# Tuning a minibinder against a GP-PDE domain protein

The target is a GP-PDE domain-containing protein from a Solirubrobacterales bacterium.

Target sequence: MLRIGHKGADALVPGNTIASFEKAVEVGVDVIELDVLWTEDGHPSIAPGKRSELVVAHDWHAAAAADERGERLTFEAALEAFTRPPLDRVVVNLDIKLPGRDYEVFDAVRRHRLIERTTISTMEISTVKKLGQLKREDEIRSGLGLGWTVPKVTRDWLGMPKVIRPALAMGLASVRIRMPGQVRRGFQGLEVDSVWAFFGVVTPRLVETVHDAGKKLNVWTVDDPQRIESLIELGVDGICSNDPRLFSV

Starting binder sequence: MLNPDEEKFKELIREKYKEKGLDKDVDDEDFDELVKDMIRLIKARGGEFDPEKNASMLDIFVDIDPDDDF

Here is the predicted structure of the unmutated complex.
């Protein structure tokens, strides 16, 4: 079972920072997960005719907060850090948050010679398809991992008022029961090595479905020790946690 | 066994599933389990079970996992 540090070690050191990645390696992880983001063209914070840099952040609010602290991390700087001790031996998972700049992400990973140590995962079906094409056309295509993140979430449901929690629970049950069928259908059209599933949709049937297809199942984001134990018993291939200390017995 | 209100709820959820094309990923046995789970969740919070009002709660959830063509 792979130990995956979410944003590095976000529970110990603010995530999506080099310091958090280094803390995760110090504690002990197999994989560091980080988020790749940019501000879309035409956003009020972007000067007219300009394009934002690729940055390491989960969302625009997190990126702005990092700027206020003077801790903004560019994607290029993060990739550079993964070529040097102490980050030069860990596997990297890149969660791409938006469609539209997939080649730039792929090309940056290739330029830093990290293809053989990198998995790119995303909720965006169009990005998965494009990266699969780029992987097939590239001489070193067999090294890059591709992950499909499920379910696709377009809203922060966990921050919503209590009054909608029954609807949220019904909706989650609906997504959970459909997930095995949906990923089976997706495997017919998507060239992925792994599925990255929210823990709330993981069932024995989902594990069986993914493994029967010859693929890996990674689960995010799990910070409950009892849930980590249950997922290990279920036979998942990797667990993503904000606190890598929870992987220790 | 479902009572008449619960049977009405089940058929309303089935209609929403069919309308959105979600039924292609769920067989009848899984759908029955889903409906039972939904009824249990609704009743656990207390109050009156109202099949039309409770089924319409699923409409709020429409954006959590939009179906895509693969």
């Amino acid at each position: 079972m792979l130990r995956i540090g979410h944003k590095g070690a976000d529970a110990l050191v603010p995530g999506n920072t080099i310091a958090s990645f280094e803390k995760a390696v110090e504690v002990g992880v197999d994989v560091i997960e980080l988020d790749v983001l940019w501000t879309e063209d035409g956003h009020p914070s972007i000067a007219p005719g300009k394009r934002s840099e690729l940055v390491v952040a989960h969302d625009w609010h997190a990126a702005a907060a990092a700027d206020e602290r003077g801790e903004r991390l560019t994607f290029e700087a993060a990739l550079e850090a993964f070529t040097r001790p102490p980050l030069d031996r860990v596997v990297v998972n890149l969660d791409i948050k938006l469609p539209g700049r997939d080649y730039e992400v792929f090309d940056a990973v290739r330029r830093h010679r990290l293809i053989e140590r990198t998995t790119i995962s995303t909720m965006e079906i169009s990005t998965v398809k494009k990266l699969g094409q780029l992987k097939r056309e590239d001489e070193i295509r067999s090294g890059l991992g591709l992950g499909w993140t499920v379910p696709k979430v377009t809203r922060d449901w966990l921050g919503m008022p209590k009054v909608i929690r029954p609807a949220l629970a019904m909706g989650l049950a609906s997504v959970r029961i459909r997930m095995p069928g949906q990923v089976r259908r997706g495997f017919q059209g998507l060239e992925v090595d792994s599925v990255w599933a929210f823990f709330g949709v993981v069932t024995p049937r989902l594990v069986e479905t993914v493994h029967d297809a010859g693929k890996k199942l990674n689960v995010w984001t799990v910070d409950d020790p009892q849930r980590i134990e249950s997922l290990i018993e279920l036979g998942v291939d990797g667990i993503c946690s904000n606190d890598p200390r929870l992987f220790s017995v | 066994m479902l009572n008449p209100d619960e049977e009405k709820f089940k058929e309303l959820i089935r209609e929403k599933y069919k309308e959105k094309g979600l039924d292609k990923d769920v067989d009848d046995e899984d759908f029955d389990e889903l409906v039972k789970d939904m009824i249990r969740l609704i009743k656990a919070r207390g109050g009156e079970f109202d099949p039309e009002k409770n089924a319409s709660m699923l409409d709020i959830f429409v954006d959590i996992d939009p179906d895509d063509d693969f």

Every structure and effect on binding described here comes from computation, not experiment.

## The binder's third helix and tail

What does F61M + D67F + F70Y do, when binder F61 touches target L168 and G171, D67 has no lasting partner, and F70 meets target I125, K129, W148, R185, G186 and L190? The variant is predicted to bind more weakly. M61 adds target W157 and A167, and F67 finds P151, V153 and V175, but Y70 loses K129 and L190. Binder V26 and L34 also lose contacts, so the new packing may come at a cost elsewhere.

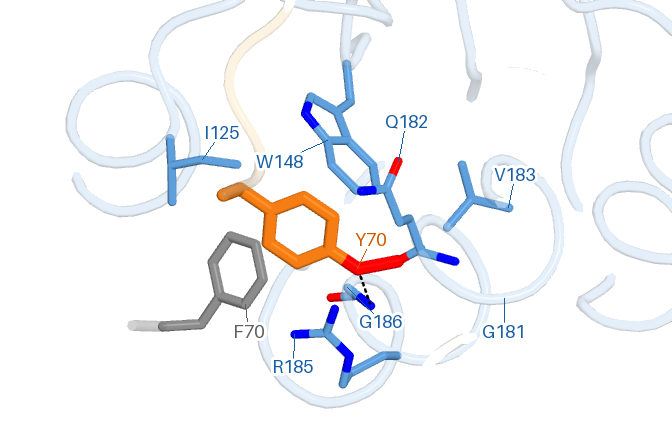
F70Y near target I125, W148 and R185, with the old side chain gray, the new one orange and target residues blue. These views use one predicted model apiece and draw its polar contacts as dashes; the text goes by what most predictions agree on, which may be fewer bonds.

Binder I64 rests against target W157 and V175, while P66 has no steady partner; what follows from I64V + P66E? Predicted binding is essentially unchanged, and the start remains the running best. Neither new residue keeps a target contact, suggesting that I64's packing matters little in this design.

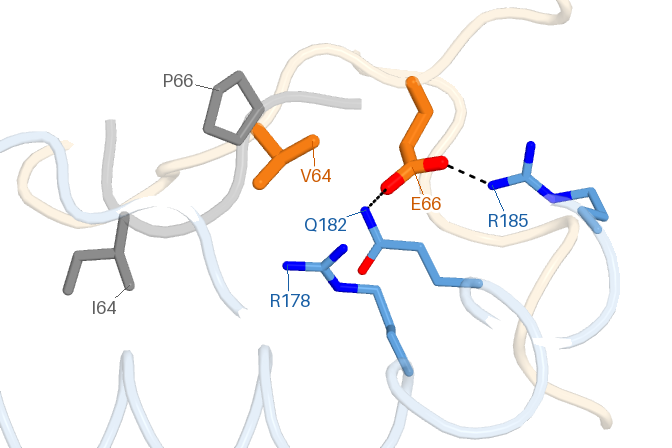
I64V + P66E with target R178, Q182 and R185.

## Along the target's helical face

How does Y17L + L41I + R45L fare, given that binder Y17 hydrogen-bonds to target S174 and touches R178, L41 meets A169, and R45 meets P166? The predicted loss is large, and the binder cannot be placed reliably. Leucine lacks tyrosine's hydrogen-bonding hydroxyl, a possible cause that this combination does not isolate.

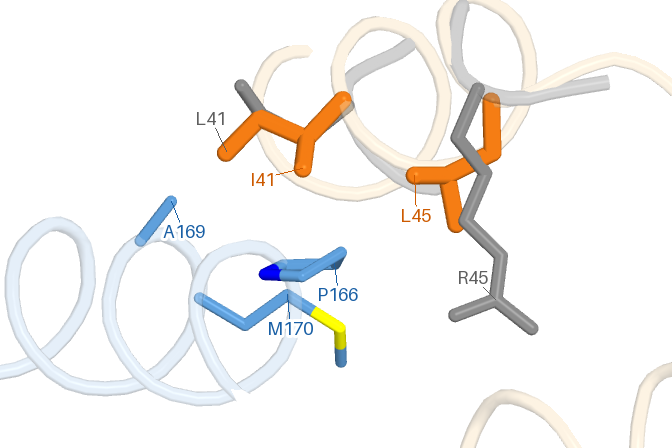
L41I + R45L with target P166, A169 and M170.

What about I64V + F70V, shrinking the binder residue against target W157 and V175 along with the ring spanning I125, W148 and L190? The modelled interface deteriorates. V64 only grazes the target, while V70 keeps target I125, G186 and L190 but loses W148, R185 and the backbone hydrogen bond to K129. Trimming both may remove too much nonpolar surface.

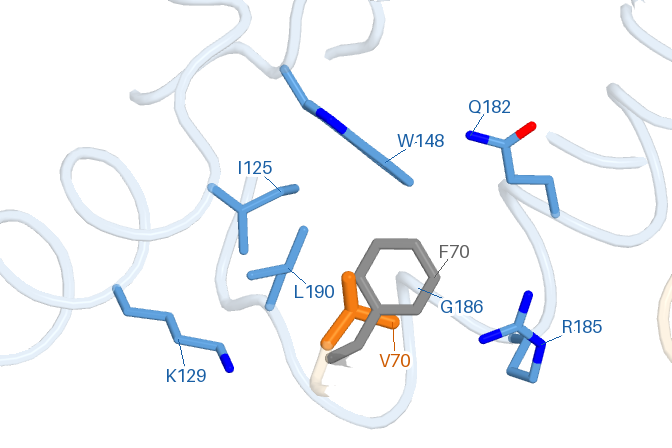
F70V with target I125, K129, W148 and L190.

Binder F9 touches target M170, D25 forms a salt bridge with R185, and D63 skims K152, T154 and W157; what does F9M + D25Y + D63N bring? Predicted binding is far weaker, with no dependable bound arrangement. Without one, the lost ring and the lost charges cannot be weighed separately.

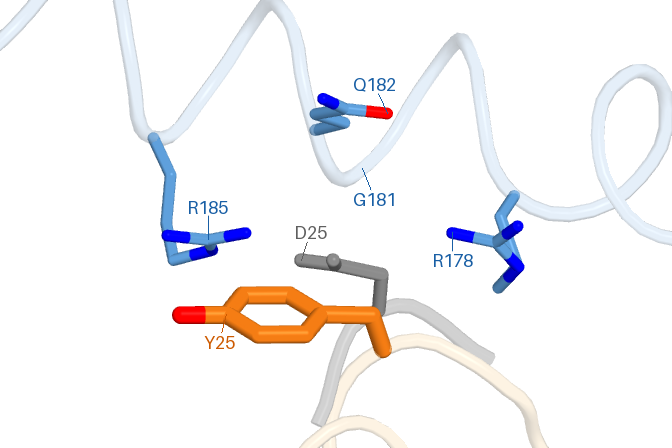
D25Y with target R178, G181, Q182 and R185.

How does D25I + M38Q + L58F turn out, replacing that same salt bridge and two binder residues that contact target M170? It too brings a large predicted loss and an uncertain placement. Polar glutamine and bulky phenylalanine might disturb the nonpolar pocket around M170, though D25I could contribute.

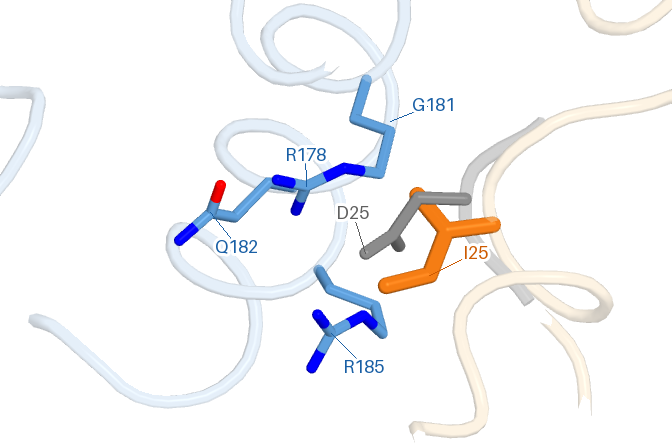
D25I with target R178, G181, Q182 and R185.

What happens with M38V + D65E + D69Y, where binder M38 meets target M170, D65 hydrogen-bonds to Q182, and D69 brushes I125 and K129? The modelled interface deteriorates sharply, and no trustworthy complex emerges. Short, branched valine may fit poorly beside M170, but the cause remains unresolved.

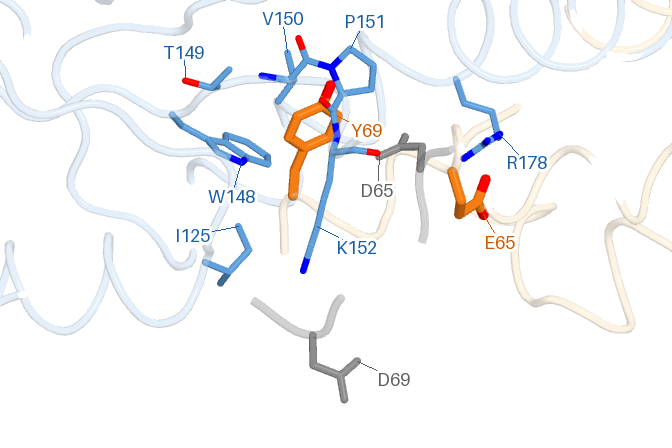
D69Y + D65E with target I125, W148, P151 and K152.

Binder L22 touches target R178, L41 touches A169, and F70 covers the patch around I125 and W148; what comes of L22Y + L41I + F70V? This variant is predicted to bind more tightly and becomes the running best. Y22 keeps target R178, I41 spreads across P166, A169 and M170, and V70 merely grazes K129. Better packing at 22 or 41 may outweigh the lost tail contacts. L41I and F70V both appeared in losing rounds, so a combination's fate says little about each member.

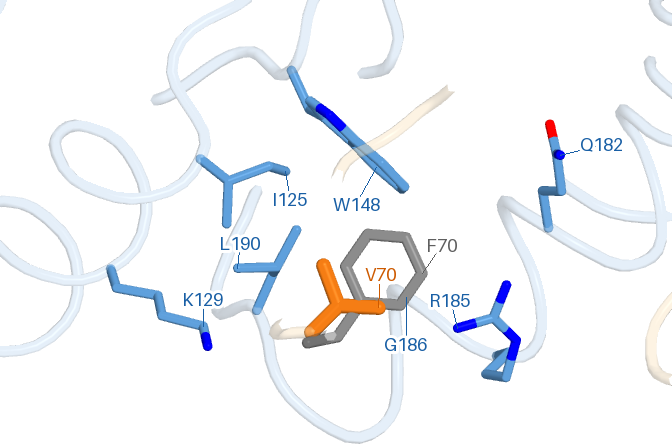
F70V with target I125, K129, W148 and R185.

## The loops and neighboring helices

In this running best, binder D37 has no steady partner and D65 only skims target Q182; what does D37E + D65F do? It yields a predicted gain, and both mutations are carried forward. E37 just brushes target A173, whereas F65 settles among P151, V153, W157, L172 and V175. Binder D63 and I64 also gain hydrogen bonds to target T154. Filling a nonpolar pocket with a ring is the likeliest explanation, although the mutations are not tested separately.

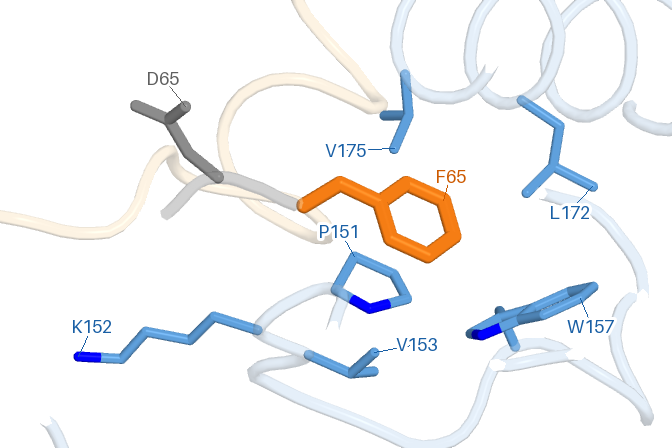
D65F with target P151, V153, W157, L172 and V175.

What is the effect of D25F + M38L + D67V, when binder D25 pairs with target R185, M38 touches M170, and D67 now pairs with R178 and hydrogen-bonds to Q182? The modelled interface improves, making this the running best. F25 lies along target R178, G181, Q182 and R185, L38 keeps M170, and V67 touches Q182. Binder Y17 gains a hydrogen bond to the backbone of target S174. Exposed salt bridges often contribute little, and nonpolar packing may repay their loss here. The earlier losses involving D25Y and D25I may reflect their accompanying mutations.

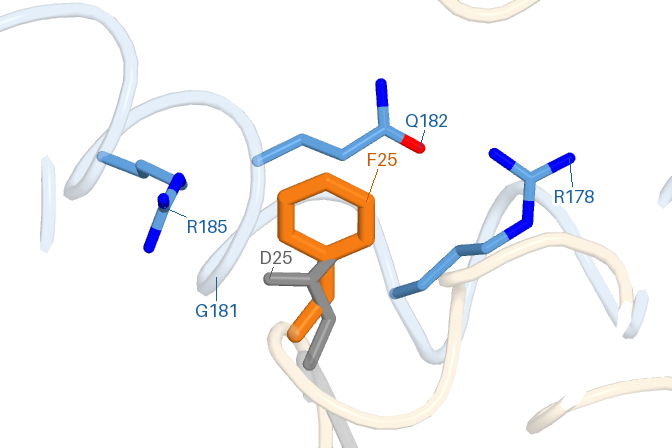
D25F with target R178, G181, Q182 and R185.

Binder I42 contacts target M170, and F65 occupies the pocket beside W157; how does I42Y + F65Q compare? It is predicted to bind more weakly and is set aside. The binder shifts, Y42 has no lasting contact, and Q65 hydrogen-bonds to target K152 instead of filling the pocket. Binder L58 loses target M170, and I64 loses its backbone pairing with T154. Both nonpolar sites probably suffer.

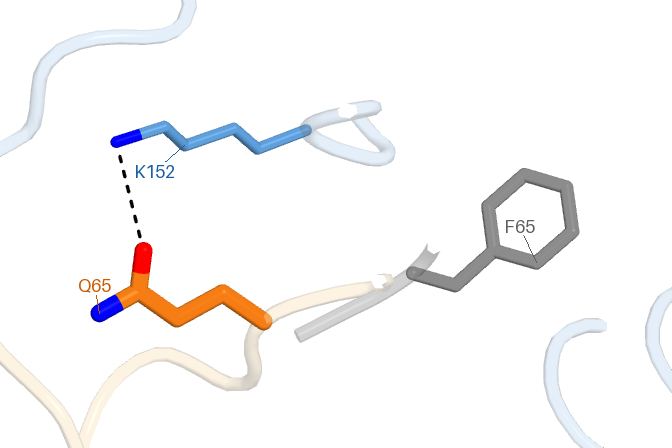
F65Q with target K152.

What does I41V + I64M change, with binder I41 against target P166, A169 and M170, and I64 bonded to T154's backbone while touching R155, W157 and M160? The result is a predicted loss. M64 preserves its predecessor's contacts, but V41 hardly reaches its partners. The shorter side chain at 41 is therefore the likelier cause.

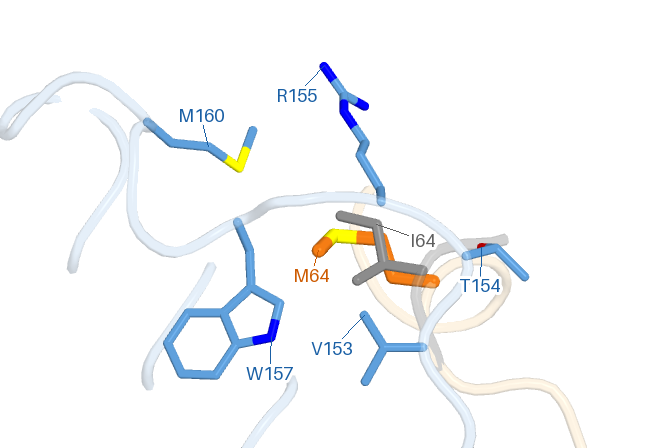
I64M with target T154, R155, W157 and M160.

How about E33Q + I41F + F61I, where binder E33 grazes target I177, I41 covers P166, A169 and M170, and F61 meets A167 and L168? The modelled interface deteriorates. All three positions keep their partners, and I61 adds target G171. The contacts do not explain this result.

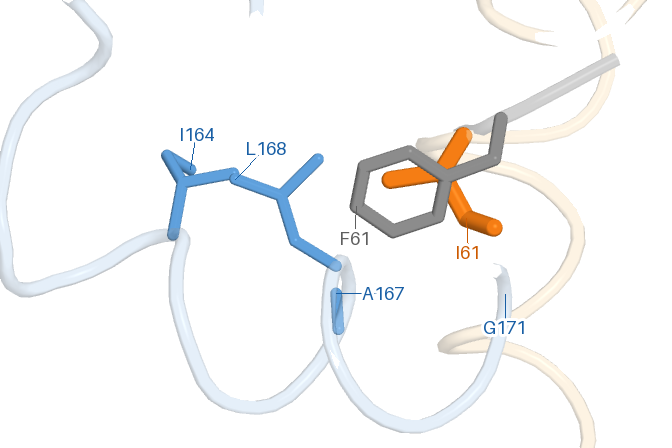
F61I with target I164, A167, L168 and G171.

Binder K24 lies against like-charged target R185, D30 touches I177 and pairs with R205, and I64 sits by W157; what follows from K24W + D30Y + I64L? Predicted binding is much weaker. W24 contacts target G181, Q182 and R185, while binder F25 loses the first two. Y30 trades the salt bridge for a hydrogen bond, and L64 loses target W157. Displacement of F25 and the lost charge pair may both matter.

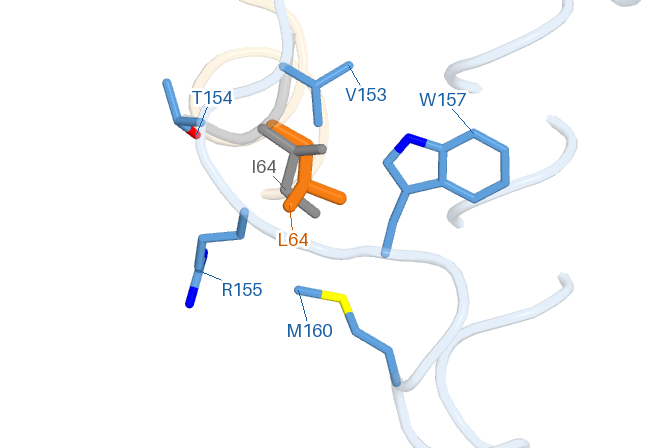
I64L with target T154, R155, W157 and M160.

What does I60M + F65W + V70L bring, given that binder I60 skims target A167, F65 fills the pocket beside W157, and V70 now touches G186, G189 and L190? Predicted binding stays about level, so the running best stands. M60 reaches target I164, and L70 moves toward I125 and R185. W65 keeps target P151 and V175 but turns toward W148, V150 and M179. The larger residues seem to exchange contacts without net benefit.

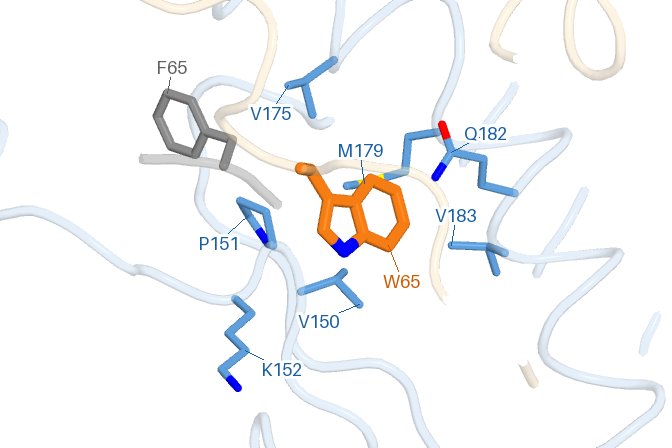
F65W with target V150, P151, V175 and M179.

Binder Y22 rests on target R178, and K24 sits near positive R185; how does Y22Q + K24D fare? There is a large predicted loss, even though D24 forms salt bridges with both arginines and Q22 makes a backbone hydrogen bond to R178. Binder F25 loses target G181 and Q182, and Y17 loses its bond to S174's backbone, as in the K24W round. Charge pairing apparently cannot make up for the disturbed aromatic contacts.

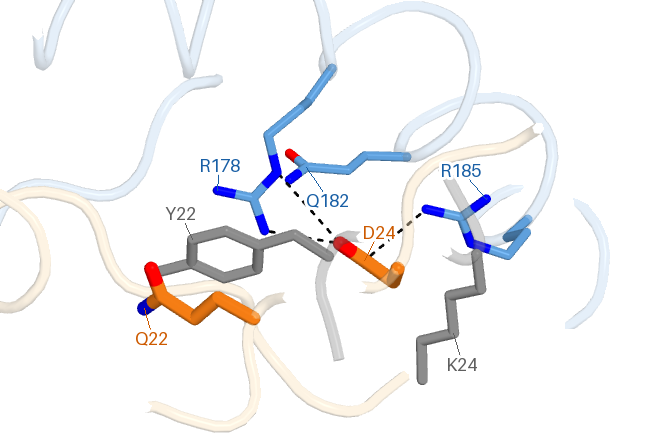
K24D + Y22Q with target R178, Q182 and R185.

What comes of I41T + N54L + F61W, with binder I41 on target P166, A169 and M170, N54 grazing M170, and F61 on A167 and L168? The variant is predicted to bind far more weakly. T41 only brushes target A169, L54 still just grazes M170, and W61 moves to G171 and S174. Lost nonpolar coverage around target residues 166–170 is a plausible cause.

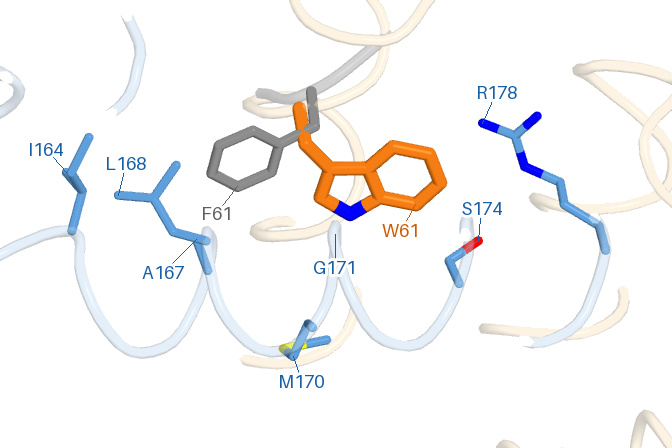
F61W with target A167, L168, G171 and S174.

## What this target wants

The overall best carries L22Y + D25F + D37E + M38L + L41I + D65F + D67V + F70V. It is predicted to bind far more tightly than the start, with a confidently modelled interface.

Final binder sequence: MLNPDEEKFKELIREKYKEKGYDKFVDDEDFDELVKELIRIIKARGGEFDPEKNASMLDIFVDIFPVDDV

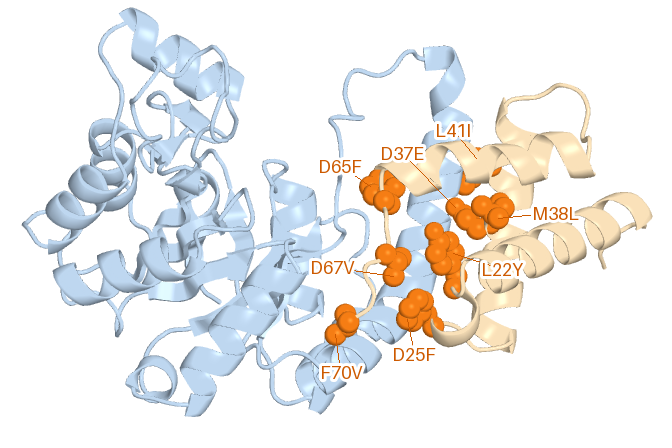
The final complex, with the target pale blue, the binder pale orange and the changed side chains as orange spheres.

The predictions favor close nonpolar packing around target P166–M170, supplied by binder L38, I41, I42, M57, L58 and F61. Isoleucine appears to suit position 41. They also favor an aromatic residue at binder position 65, with phenylalanine filling the target pocket of P151, V153, W157, L172 and V175.

Along target R178–R185, the favored design uses the rings of binder Y22 and F25. It retains polar links from binder Y17 to target S174, from D30 to R205, and from I64's backbone to T154. Binder position 70 does not appear to need a ring.

The predictions argue against small or polar residues at binder positions 38 and 41, a polar residue at 65, and changes that dislodge F25, even when they add salt bridges. Because every round combines mutations, these preferences for individual positions remain inferences.